The binder covered a patch of β-strands on the target, together with their connecting loops and a nearby helix. Nonpolar side chains lay among several acidic ones on the strands, while the helix presented an arginine. The target was an Hsp20/alpha crystallin family protein from Halobacteria, possibly a single domain of it, and the binder was a 117-residue nanobody.

Target sequence: MEMPRQLRSAADRQEDVTITTRESDEGSEIIVDFGPGVEATLDRVGETAIVVAGDRQLEFDVPEDAREVTTNDGILIIKG

Starting nanobody: QVQLQESGGGLVQPGGSLRLSCAASGSDIIGYTVGWYRQAPGKQREPVAISKSVDSTQYAEPVKGRFTISRDNAQNKVYLQMNSLKPEDTAVYYCWLSDVEYFRASWGQGTQVTVSS

Predicted complex (target, then binder):
């Protein structure tokens, strides 16, 4: 599963945005943490996801092989 | 800070058309992602259409083939052409504009669209 460029850019340019990747028997995961005390919401329009986290809004292309995109307590999770 | 103002909403019969406009001030819209959301009474707001730049547009499934997002960079406006309108399209429509370099968005105050006999 390929990392969306927009998520990589956010983590590179924002100190309190952290990306973790995990591999397991169930597949790969991309985990984006938008920092402490931040709630995140997620919408989709076509192949684009829209995330609002605190004062931030970003749009990224959902990977074609992603089977799940969710948010929980300020964390965005993409499962492939 | 970009300020956005929607217009063009109103009452229309089923099957009719409306064109929404979103006027931007405070900055040009070149280089920004723009889009439209809507919120019907008692429902959560939902995305309708997004234009990421020049030729990149995407639409929510309920509006594909009926709605078209476009831009006029010279007039600093974003449009939503709505055709074949249905009662379920009744909502307040909001435009928004996002700076991908700074991860921020500006939102308009909304314009009401009502589709009813």
């Amino acid at each position: 599963m390929e990392m969306p460029r927009q998520l990589r850019s956010a983590a590179d340019r924002q100190e309190d945005v952290t990306i973790t990747t995990r591999e397991s028997d169930e597949g790969s995961e991309i985990i984006v943490d938008f920092g402490p005390g931040v709630e995140a919401t997620l919408d989709r329009v076509g192949e684009t996801a829209i995330v609002v986290a605190g004062d931030r809004q970003l749009e990224f292309d959902v990977p074609e092989d992603a089977r799940e995109v969710t948010t929980n307590d300020g964390i965005l999770i993409i499962k492939g | 800070q970009v300020q956005l103002q929607e217009s063009g909403g109103g009452l229309v019969q089923p099957g009719g058309s409306l064109r929404l406009s979103c006027a931007a001030s405070g900055s040009d819209i070149i280089g920004y992602t723009v889009g439209w959301y809507r919120q019907a009474p008692g429902k959560q707001r939902e995305p309708v259409a997004i234009s990421k730049s020049v030729d990149s547009t995407q639409y929510a499934e309920p509006v594909k083939g009926r709605f078209t997002i476009s831009r006029d960079n010279a007039q600093n406006k974003v449009y939503l052409q709505m055709n074949s309108l249905k009662p379920e399209d009744t909502a307040v429509y909001y435009c928004w504009l996002s700076d991908v370099e700074y991860f921020r968005a500006s939102w308009g105050q909304g314009t009401q669209v009502t589709v009813s006999s």

All structures and binding outcomes described here were computed, not measured. Numbering runs sequentially along each chain and follows no antibody scheme.

In the starting design, which was the first running best, framework residues Tyr37 and Pro47 lay against target Asp43. Of the binder's three recognition loops, CDR1 touched target Glu59, CDR2 stretched from target Val45 to Asp61, and CDR3 reached both the strand carrying target Gln57 and the helix carrying target Arg13.

## Variant 1: Glu101Tyr

Binder Glu101, in CDR3, made a salt bridge and a backbone hydrogen bond to target Arg13. The Glu101Tyr variant was predicted to associate about as readily as the running best and was not kept. The tyrosine rested against Arg13, suggesting that packing could make up for the lost polar contacts.

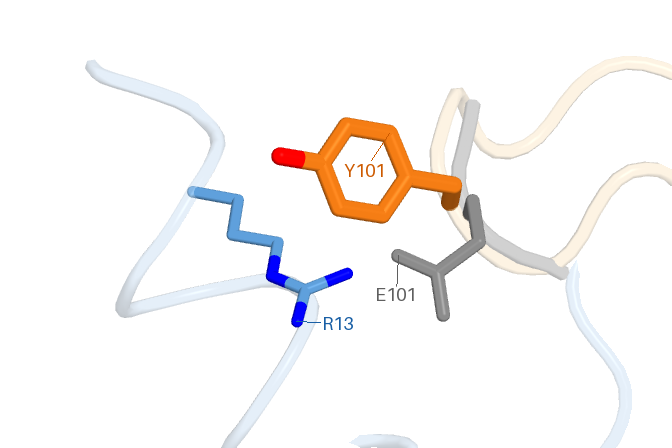
Glu101Tyr beside target Arg13, with the old side chain in gray, the new one in orange and the target in blue. Dashes in these pictures mark polar contacts in a single prediction; the text counts only contacts that most of the models share.

## Variant 2: Gln58Ser/Trp96His

Binder Gln58, in CDR2, hydrogen-bonded to the backbone of target Glu47, while Trp96, in CDR3, lay against target Ile50 and Glu59. With Gln58Ser/Trp96His applied, contact with the target was expected to weaken greatly. No reliable bound arrangement emerged, so the contacts could not show which smaller side chain was responsible.

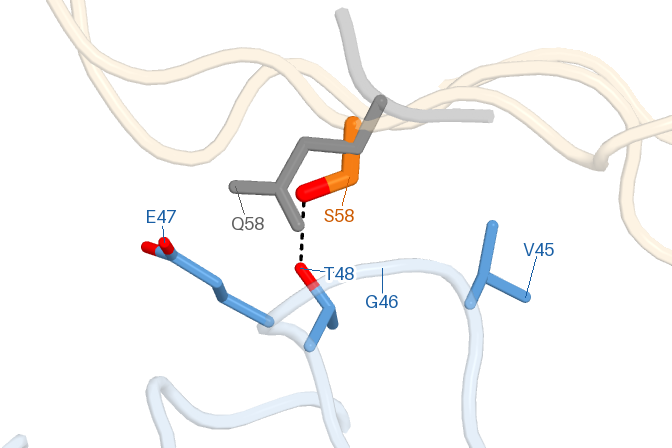
Gln58Ser near target Val45, Gly46, Glu47 and Thr48.

## Variant 3: Arg104Lys

Binder Arg104, in CDR3, only grazed target Asp55 and Gln57. In the prediction, Arg104Lys performed on par with the running best and was set aside. Lysine formed a salt bridge with Asp55, while binder Lys52 lost its packing against target Thr48. A new charge pair thus did not guarantee a net gain.

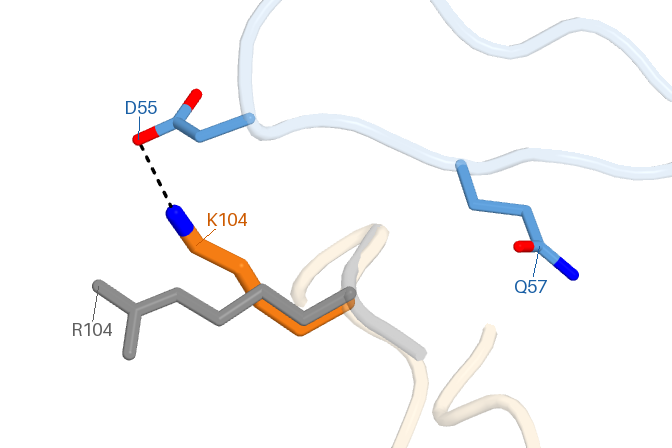
Arg104Lys with target Asp55 and Gln57.

## Variant 4: Ser98Tyr/Glu101Asp/Ala105Ile

In CDR3, Ser98 hydrogen-bonded to target Glu59, Glu101 paired with target Arg13, and Ala105 touched target Gln57. Relative to the running best, Ser98Tyr/Glu101Asp/Ala105Ile made the computed interaction far weaker. The binder could not be placed with confidence. Two enlarged side chains may have crowded the strand, though no mutation was tested separately.

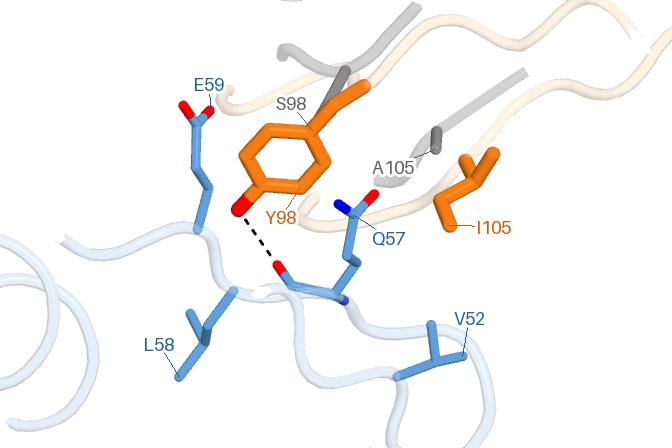
Ser98Tyr and Ala105Ile near target Gln57, Leu58 and Glu59.

## Variant 5: Ser98Leu

Ser98Leu removed the binder hydroxyl that bonded to target Glu59. Versus the running best, this variant was the stronger predicted binder, and it was carried forward. Leucine lay across target Gln57, Leu58 and Glu59. Glu59 also gained a hydrogen bond from binder Thr33 and a salt bridge from binder Lys52, although binder Tyr37 let go of target Asp43. Leucine probably filled space that serine had left open, while its neighbours satisfied the carboxylate.

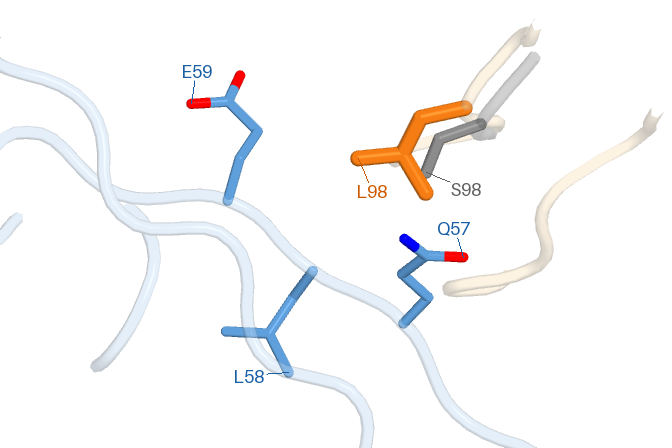
Ser98Leu against target Gln57, Leu58 and Glu59.

## Variant 6: Gln58Asp/Leu98Phe/Phe103Trp

Binder Gln58 contacted target Val45 through Glu47, and binder Leu98 covered target Gln57 through Glu59. Phe103, in CDR3, touched target Ala10, Arg13 and Gln14 and paired its backbone with that of target Gln57. With Gln58Asp/Leu98Phe/Phe103Trp, the modelled complex was much less stable. Its geometry was uncertain, but the larger rings or an added acid near target Glu47 could have been unfavorable.

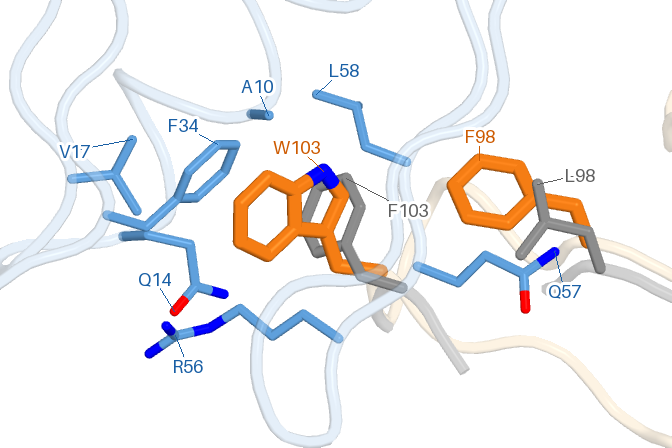
Phe103Trp and Leu98Phe among target Ala10, Gln14, Arg56, Gln57 and Leu58.

## Variant 7: Tyr59Phe/Leu98Ile/Arg104Lys

Binder Tyr59, in CDR2, shared a backbone hydrogen bond with target Gly46, Leu98 covered the target strand, and binder Arg104 now bonded to the backbone of target Asp55. Tyr59Phe/Leu98Ile/Arg104Lys was predicted to associate less readily than the running best. Isoleucine retained leucine's partners and lysine paired with Asp55, but phenylalanine only brushed target Val45 and Gly46. The lost Gly46 bond or isoleucine's different branching may explain the decline.

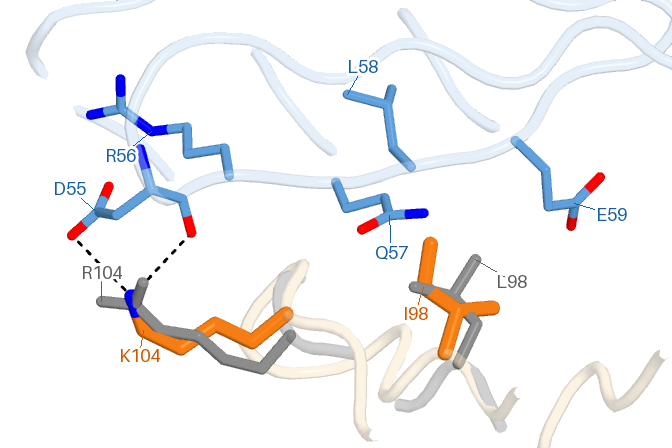
Leu98Ile and Arg104Lys along target Asp55 through Glu59.

## Variant 8: Phe103Tyr/Arg104Lys

Binder Phe103 leaned on target Ala10, Arg13 and Gln14, and Arg104 bonded to the backbone of target Asp55. With Phe103Tyr/Arg104Lys applied, contact was expected to strengthen, and both mutations were retained. Tyrosine kept the backbone pairing with target Gln57 and reached target Arg56 and Leu58. Lysine added a salt bridge to Asp55, and binder Trp96 gained a hydrogen bond to Gln57. Arg104Lys alone had been neutral, which hints at a role for the tyrosine, but that test used an earlier design.

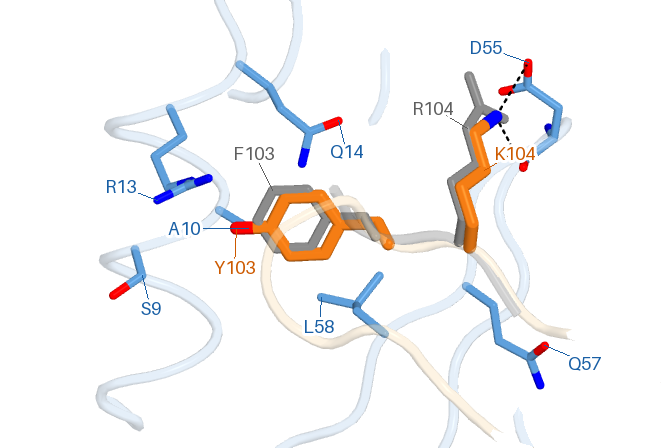
Phe103Tyr and Arg104Lys with target Ala10, Arg13, Gln14, Asp55, Gln57 and Leu58.

## Variant 9: Gly31Tyr/Lys52Arg/Glu101Tyr

Binder Gly31, in CDR1, had no consistent partner. Lys52, in CDR2, contacted target Thr48 and Glu59 and paired with target Asp61, while the backbone of binder Glu101 bonded to target Arg13. In the prediction, Gly31Tyr/Lys52Arg/Glu101Tyr performed better than the running best and replaced it.

Binder Arg52 formed salt bridges to both Glu59 and Asp61, as suits a broad guanidinium group. Target Arg13 lay against binder Tyr101 and gained hydrogen bonds to binder Tyr103 and the Val100 backbone. Binder Tyr31 found no lasting contact. Either reorganized region could have supplied the gain.

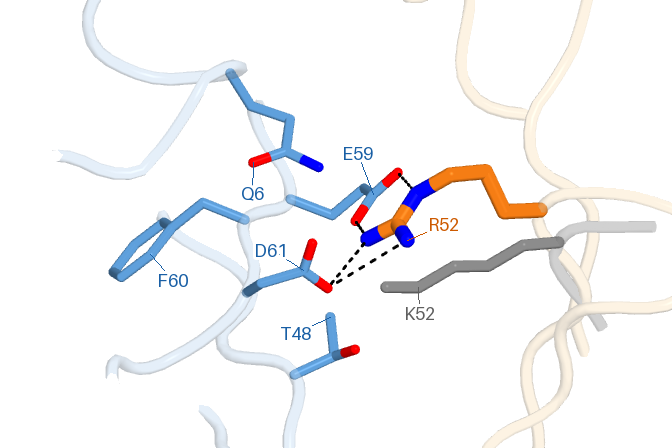
Lys52Arg near target Thr48, Glu59 and Asp61.

## Variant 10: Arg52Ser

Binder Arg52 bridged target Glu59 and Asp61. Relative to the running best, Arg52Ser made the predicted interaction weaker. Serine had no persistent contact with the target, presumably being too short and lacking the charge to engage either acid. This single mutation supported a real contribution from the arginine within the model.

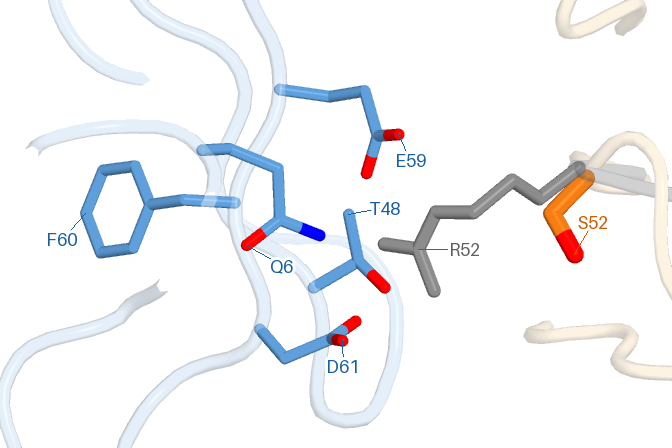
Arg52Ser near target Thr48, Glu59 and Asp61.

## Variant 11: Leu98Asn/Tyr101Phe/Tyr103Pro

In the binder, Leu98 covered the target strand, Tyr101 touched target Arg13, and Tyr103 linked the target's helix and strand. Versus the running best, Leu98Asn/Tyr101Phe/Tyr103Pro was by far the weaker predicted binder. No dependable placement was found. Proline lacks both an aromatic ring and a backbone NH, and asparagine is polar, so several contacts may have failed together.

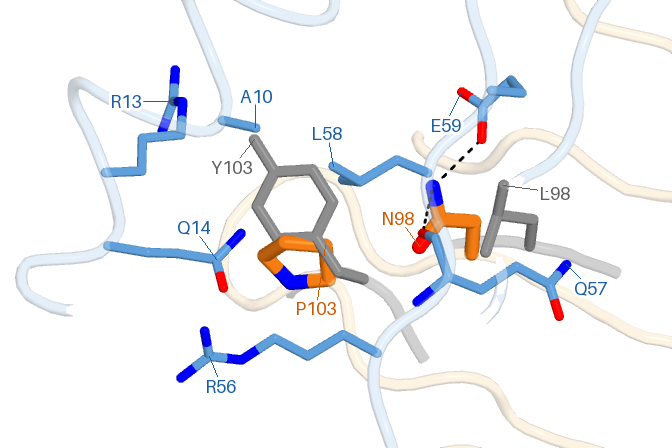
Tyr103Pro and Leu98Asn with target Ala10, Arg13, Gln14 and Arg56 through Glu59.

## Variant 12: Tyr59Phe/Leu98Tyr/Ala105Gln

Binder Tyr59 bonded to target Gly46, Leu98 lay over target Gln57 through Glu59, and binder Ala105 scarcely reached Gln57. Once the binder acquired Tyr59Phe/Leu98Tyr/Ala105Gln, the complex was predicted to be far less stable. Its structure remained unresolved. As in variants 4 and 6, a ring at binder position 98 may have been too bulky, although other mutations accompanied it each time.

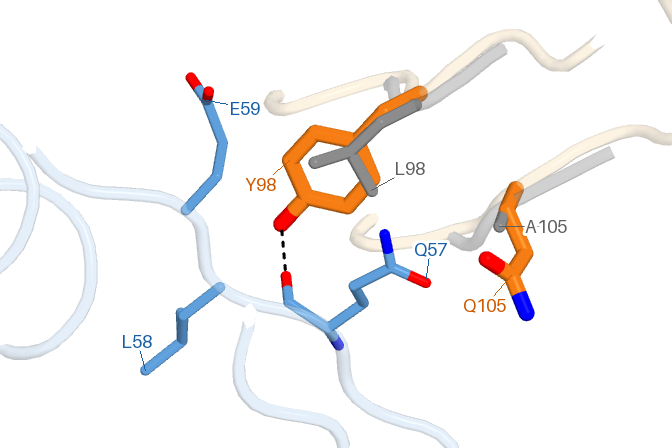
Leu98Tyr and Ala105Gln beside target Gln57, Leu58 and Glu59.

## Variant 13: Trp96His

Binder Trp96 rested on target Ile50 and Gln57 and hydrogen-bonded to the latter. The Trp96His variant was predicted to associate far less readily than the running best. Histidine preserved the hydrogen bond but lost the packing, and target Glu59 lost its bonds to binder Thr33 and Arg52. The large indole probably both buried surface and held neighbouring contacts in position.

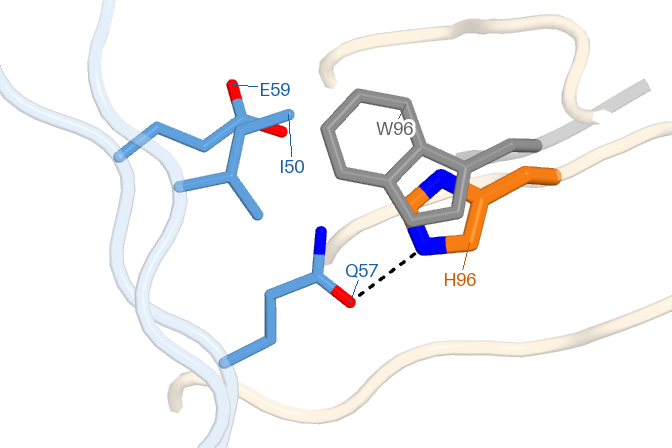
Trp96His with target Ile50, Gln57 and Glu59.

## Variant 14: Arg52Leu/Tyr103Ile

Binder Arg52 paired with target Glu59 and Asp61, while binder Tyr103 hydrogen-bonded to target Ala10, Arg13 and Gln57. With Arg52Leu/Tyr103Ile applied, contact was expected to weaken sharply. There was no trustworthy complex to inspect, but purely aliphatic side chains could not have reproduced the salt bridges or side-chain hydrogen bonds.

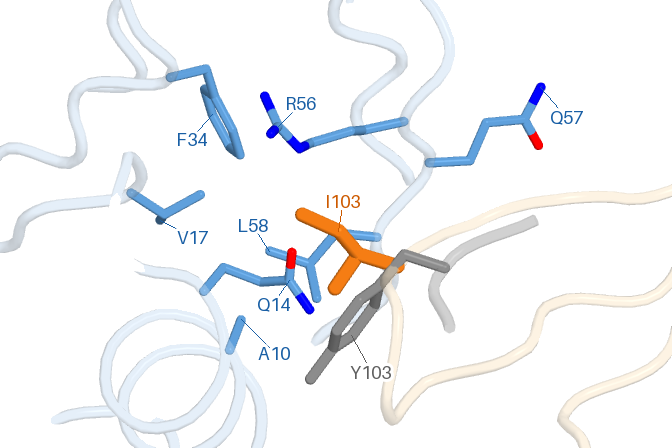
Tyr103Ile among target Ala10, Gln14, Arg56, Gln57 and Leu58.

## Variant 15: Trp96Asp/Val100Ala

In CDR3, Trp96 covered target Ile50 and Gln57, and Val100 bonded through its backbone to target Arg13. In the prediction, Trp96Asp/Val100Ala performed far worse than the running best. The binding geometry was undetermined. Losing the indole was a plausible cause, given Trp96His, though alanine may also have contributed.

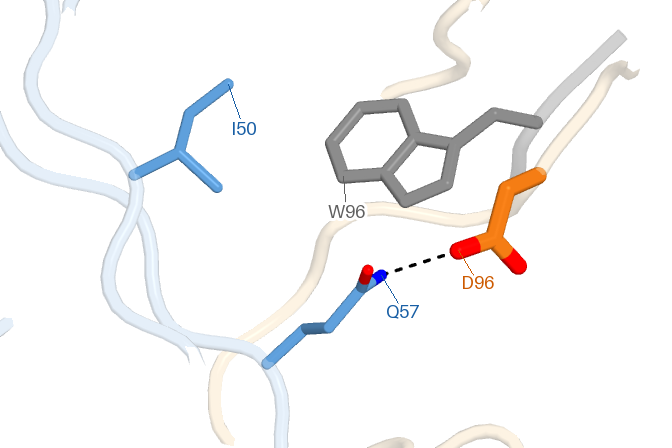
Trp96Asp beside target Ile50 and Gln57.

## Variant 16: Tyr59Ser

Binder Tyr59 met target Gly46 backbone to backbone. Relative to the running best, Tyr59Ser made the computed interaction weaker. That hydrogen bond survived, but binder Gln58 stopped touching Gly46, and target Arg13 lost its bonds to binder Val100 and Tyr103. The local bond did not explain the result, so the tyrosine may have helped indirectly by supporting the binder's shape.

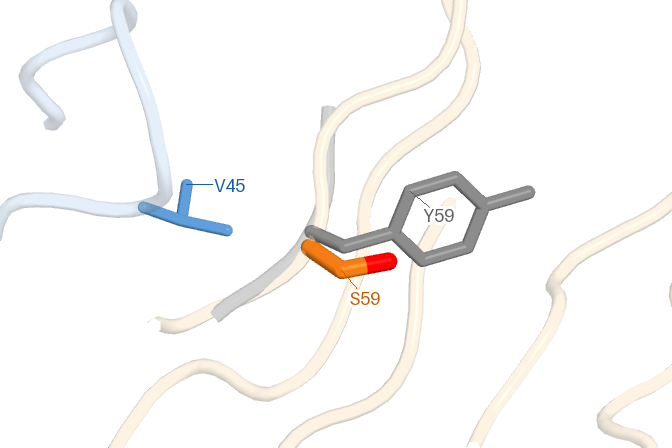
Tyr59Ser near target Val45.

## Variant 17: Ile50Leu/Arg52Glu

Binder Ile50, in CDR2, touched target Val45 and Thr48, and binder Arg52 bridged target Glu59 and Asp61. Versus the running best, Ile50Leu/Arg52Glu was predicted to be a much weaker binder. Leucine kept both partners and added the target's own Ile50. Glutamate hydrogen-bonded to Thr48 but brought negative charge close to both acids. Repulsion seemed the likeliest explanation, although the mutations were not separated.

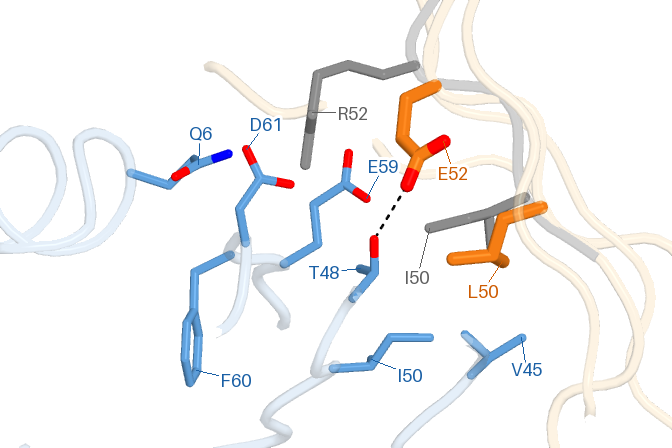
Arg52Glu and Ile50Leu with target Val45, Thr48, Ile50, Glu59 and Asp61.

## Variant 18: Val100Thr

Binder Val100 engaged target Arg13 through its backbone alone. With Val100Thr, the modelled complex was about as stable as before, and the running best stood. Threonine made the same hydrogen bond, probably because a side chain of similar shape left the backbone undisturbed.

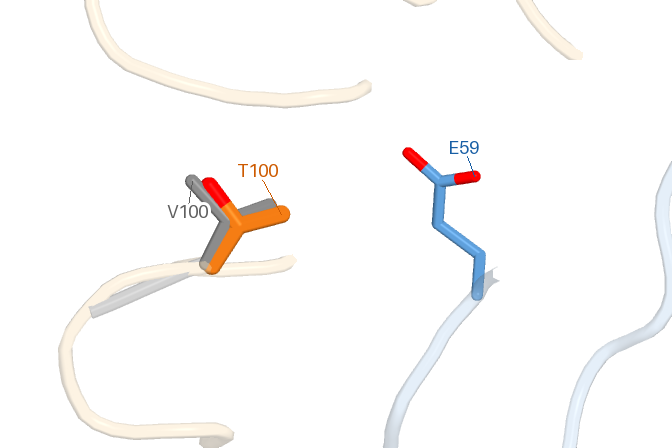
Val100Thr with target Glu59.

## Variant 19: Arg52Asn/Tyr101Asp/Lys104Tyr

In the binder, Arg52 paired with target Glu59 and Asp61, Tyr101 lay against target Arg13, and Lys104 paired with target Asp55. Arg52Asn/Tyr101Asp/Lys104Tyr was predicted to associate far less readily than the running best. All three replacements made only glancing contact. Removing two positive charges and adding a negative one probably suited this acidic surface poorly.

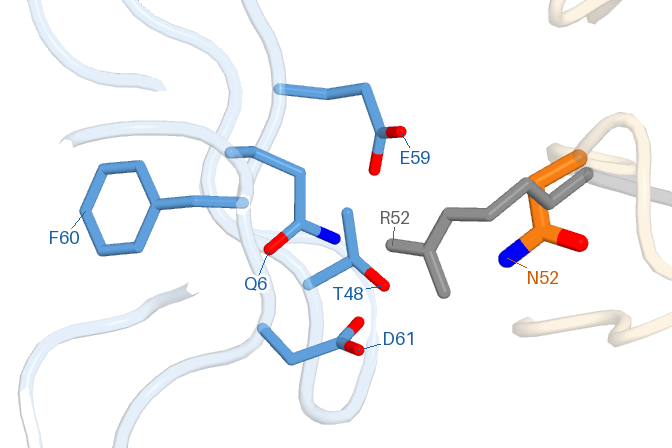
Arg52Asn near target Thr48, Glu59 and Asp61.

## The final design and the target's preferences

The overall best was variant 9, which carried Gly31Tyr/Lys52Arg/Ser98Leu/Glu101Tyr/Phe103Tyr/Arg104Lys. It was predicted to bind far better than the starting nanobody, and its interface was modelled with confidence.

Final sequence: QVQLQESGGGLVQPGGSLRLSCAASGSDIIYYTVGWYRQAPGKQREPVAISRSVDSTQYAEPVKGRFTISRDNAQNKVYLQMNSLKPEDTAVYYCWLLDVYYYKASWGQGTQVTVSS

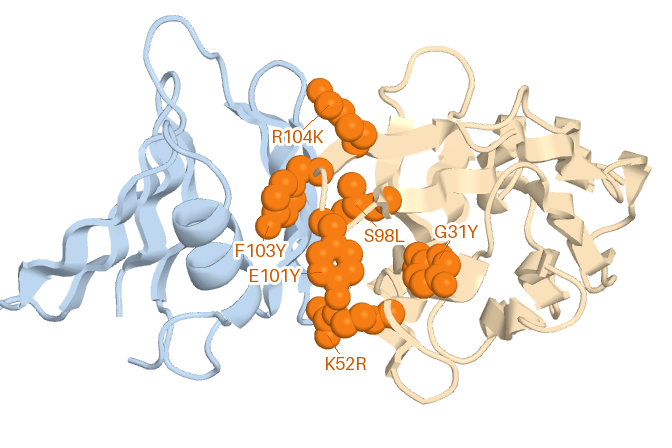
The whole final complex, with the target in pale blue, the binder in pale orange and side chains that differ from the start as orange spheres.

The predictions favored close CDR3 packing along target Gln57 through Glu59. This called for a large aromatic tryptophan at binder position 96, a medium-sized nonpolar leucine at 98, and a tyrosine at 103 that reached both helix and strand. They also favored positive charge opposite the target's acids, most clearly binder Arg52 facing target Glu59 and Asp61. Binder Lys104 complemented target Asp55, though it brought no gain alone. Binder Gln58 and Tyr59 held the backbone of the target loop at Gly46 and Glu47, and tyrosine was preferred to serine at 59.

Binder position 100 tolerated valine or threonine, position 101 accepted glutamate or tyrosine, and the value of Tyr31 remained unestablished. The predictions argued against shrinking binder Trp96 or Tyr59 and against removing or reversing the charge at 52. On the less certain evidence of combined mutations, they also disfavored aromatic rings at binder position 98, shorter side chains at 58, and nonaromatic residues at 103.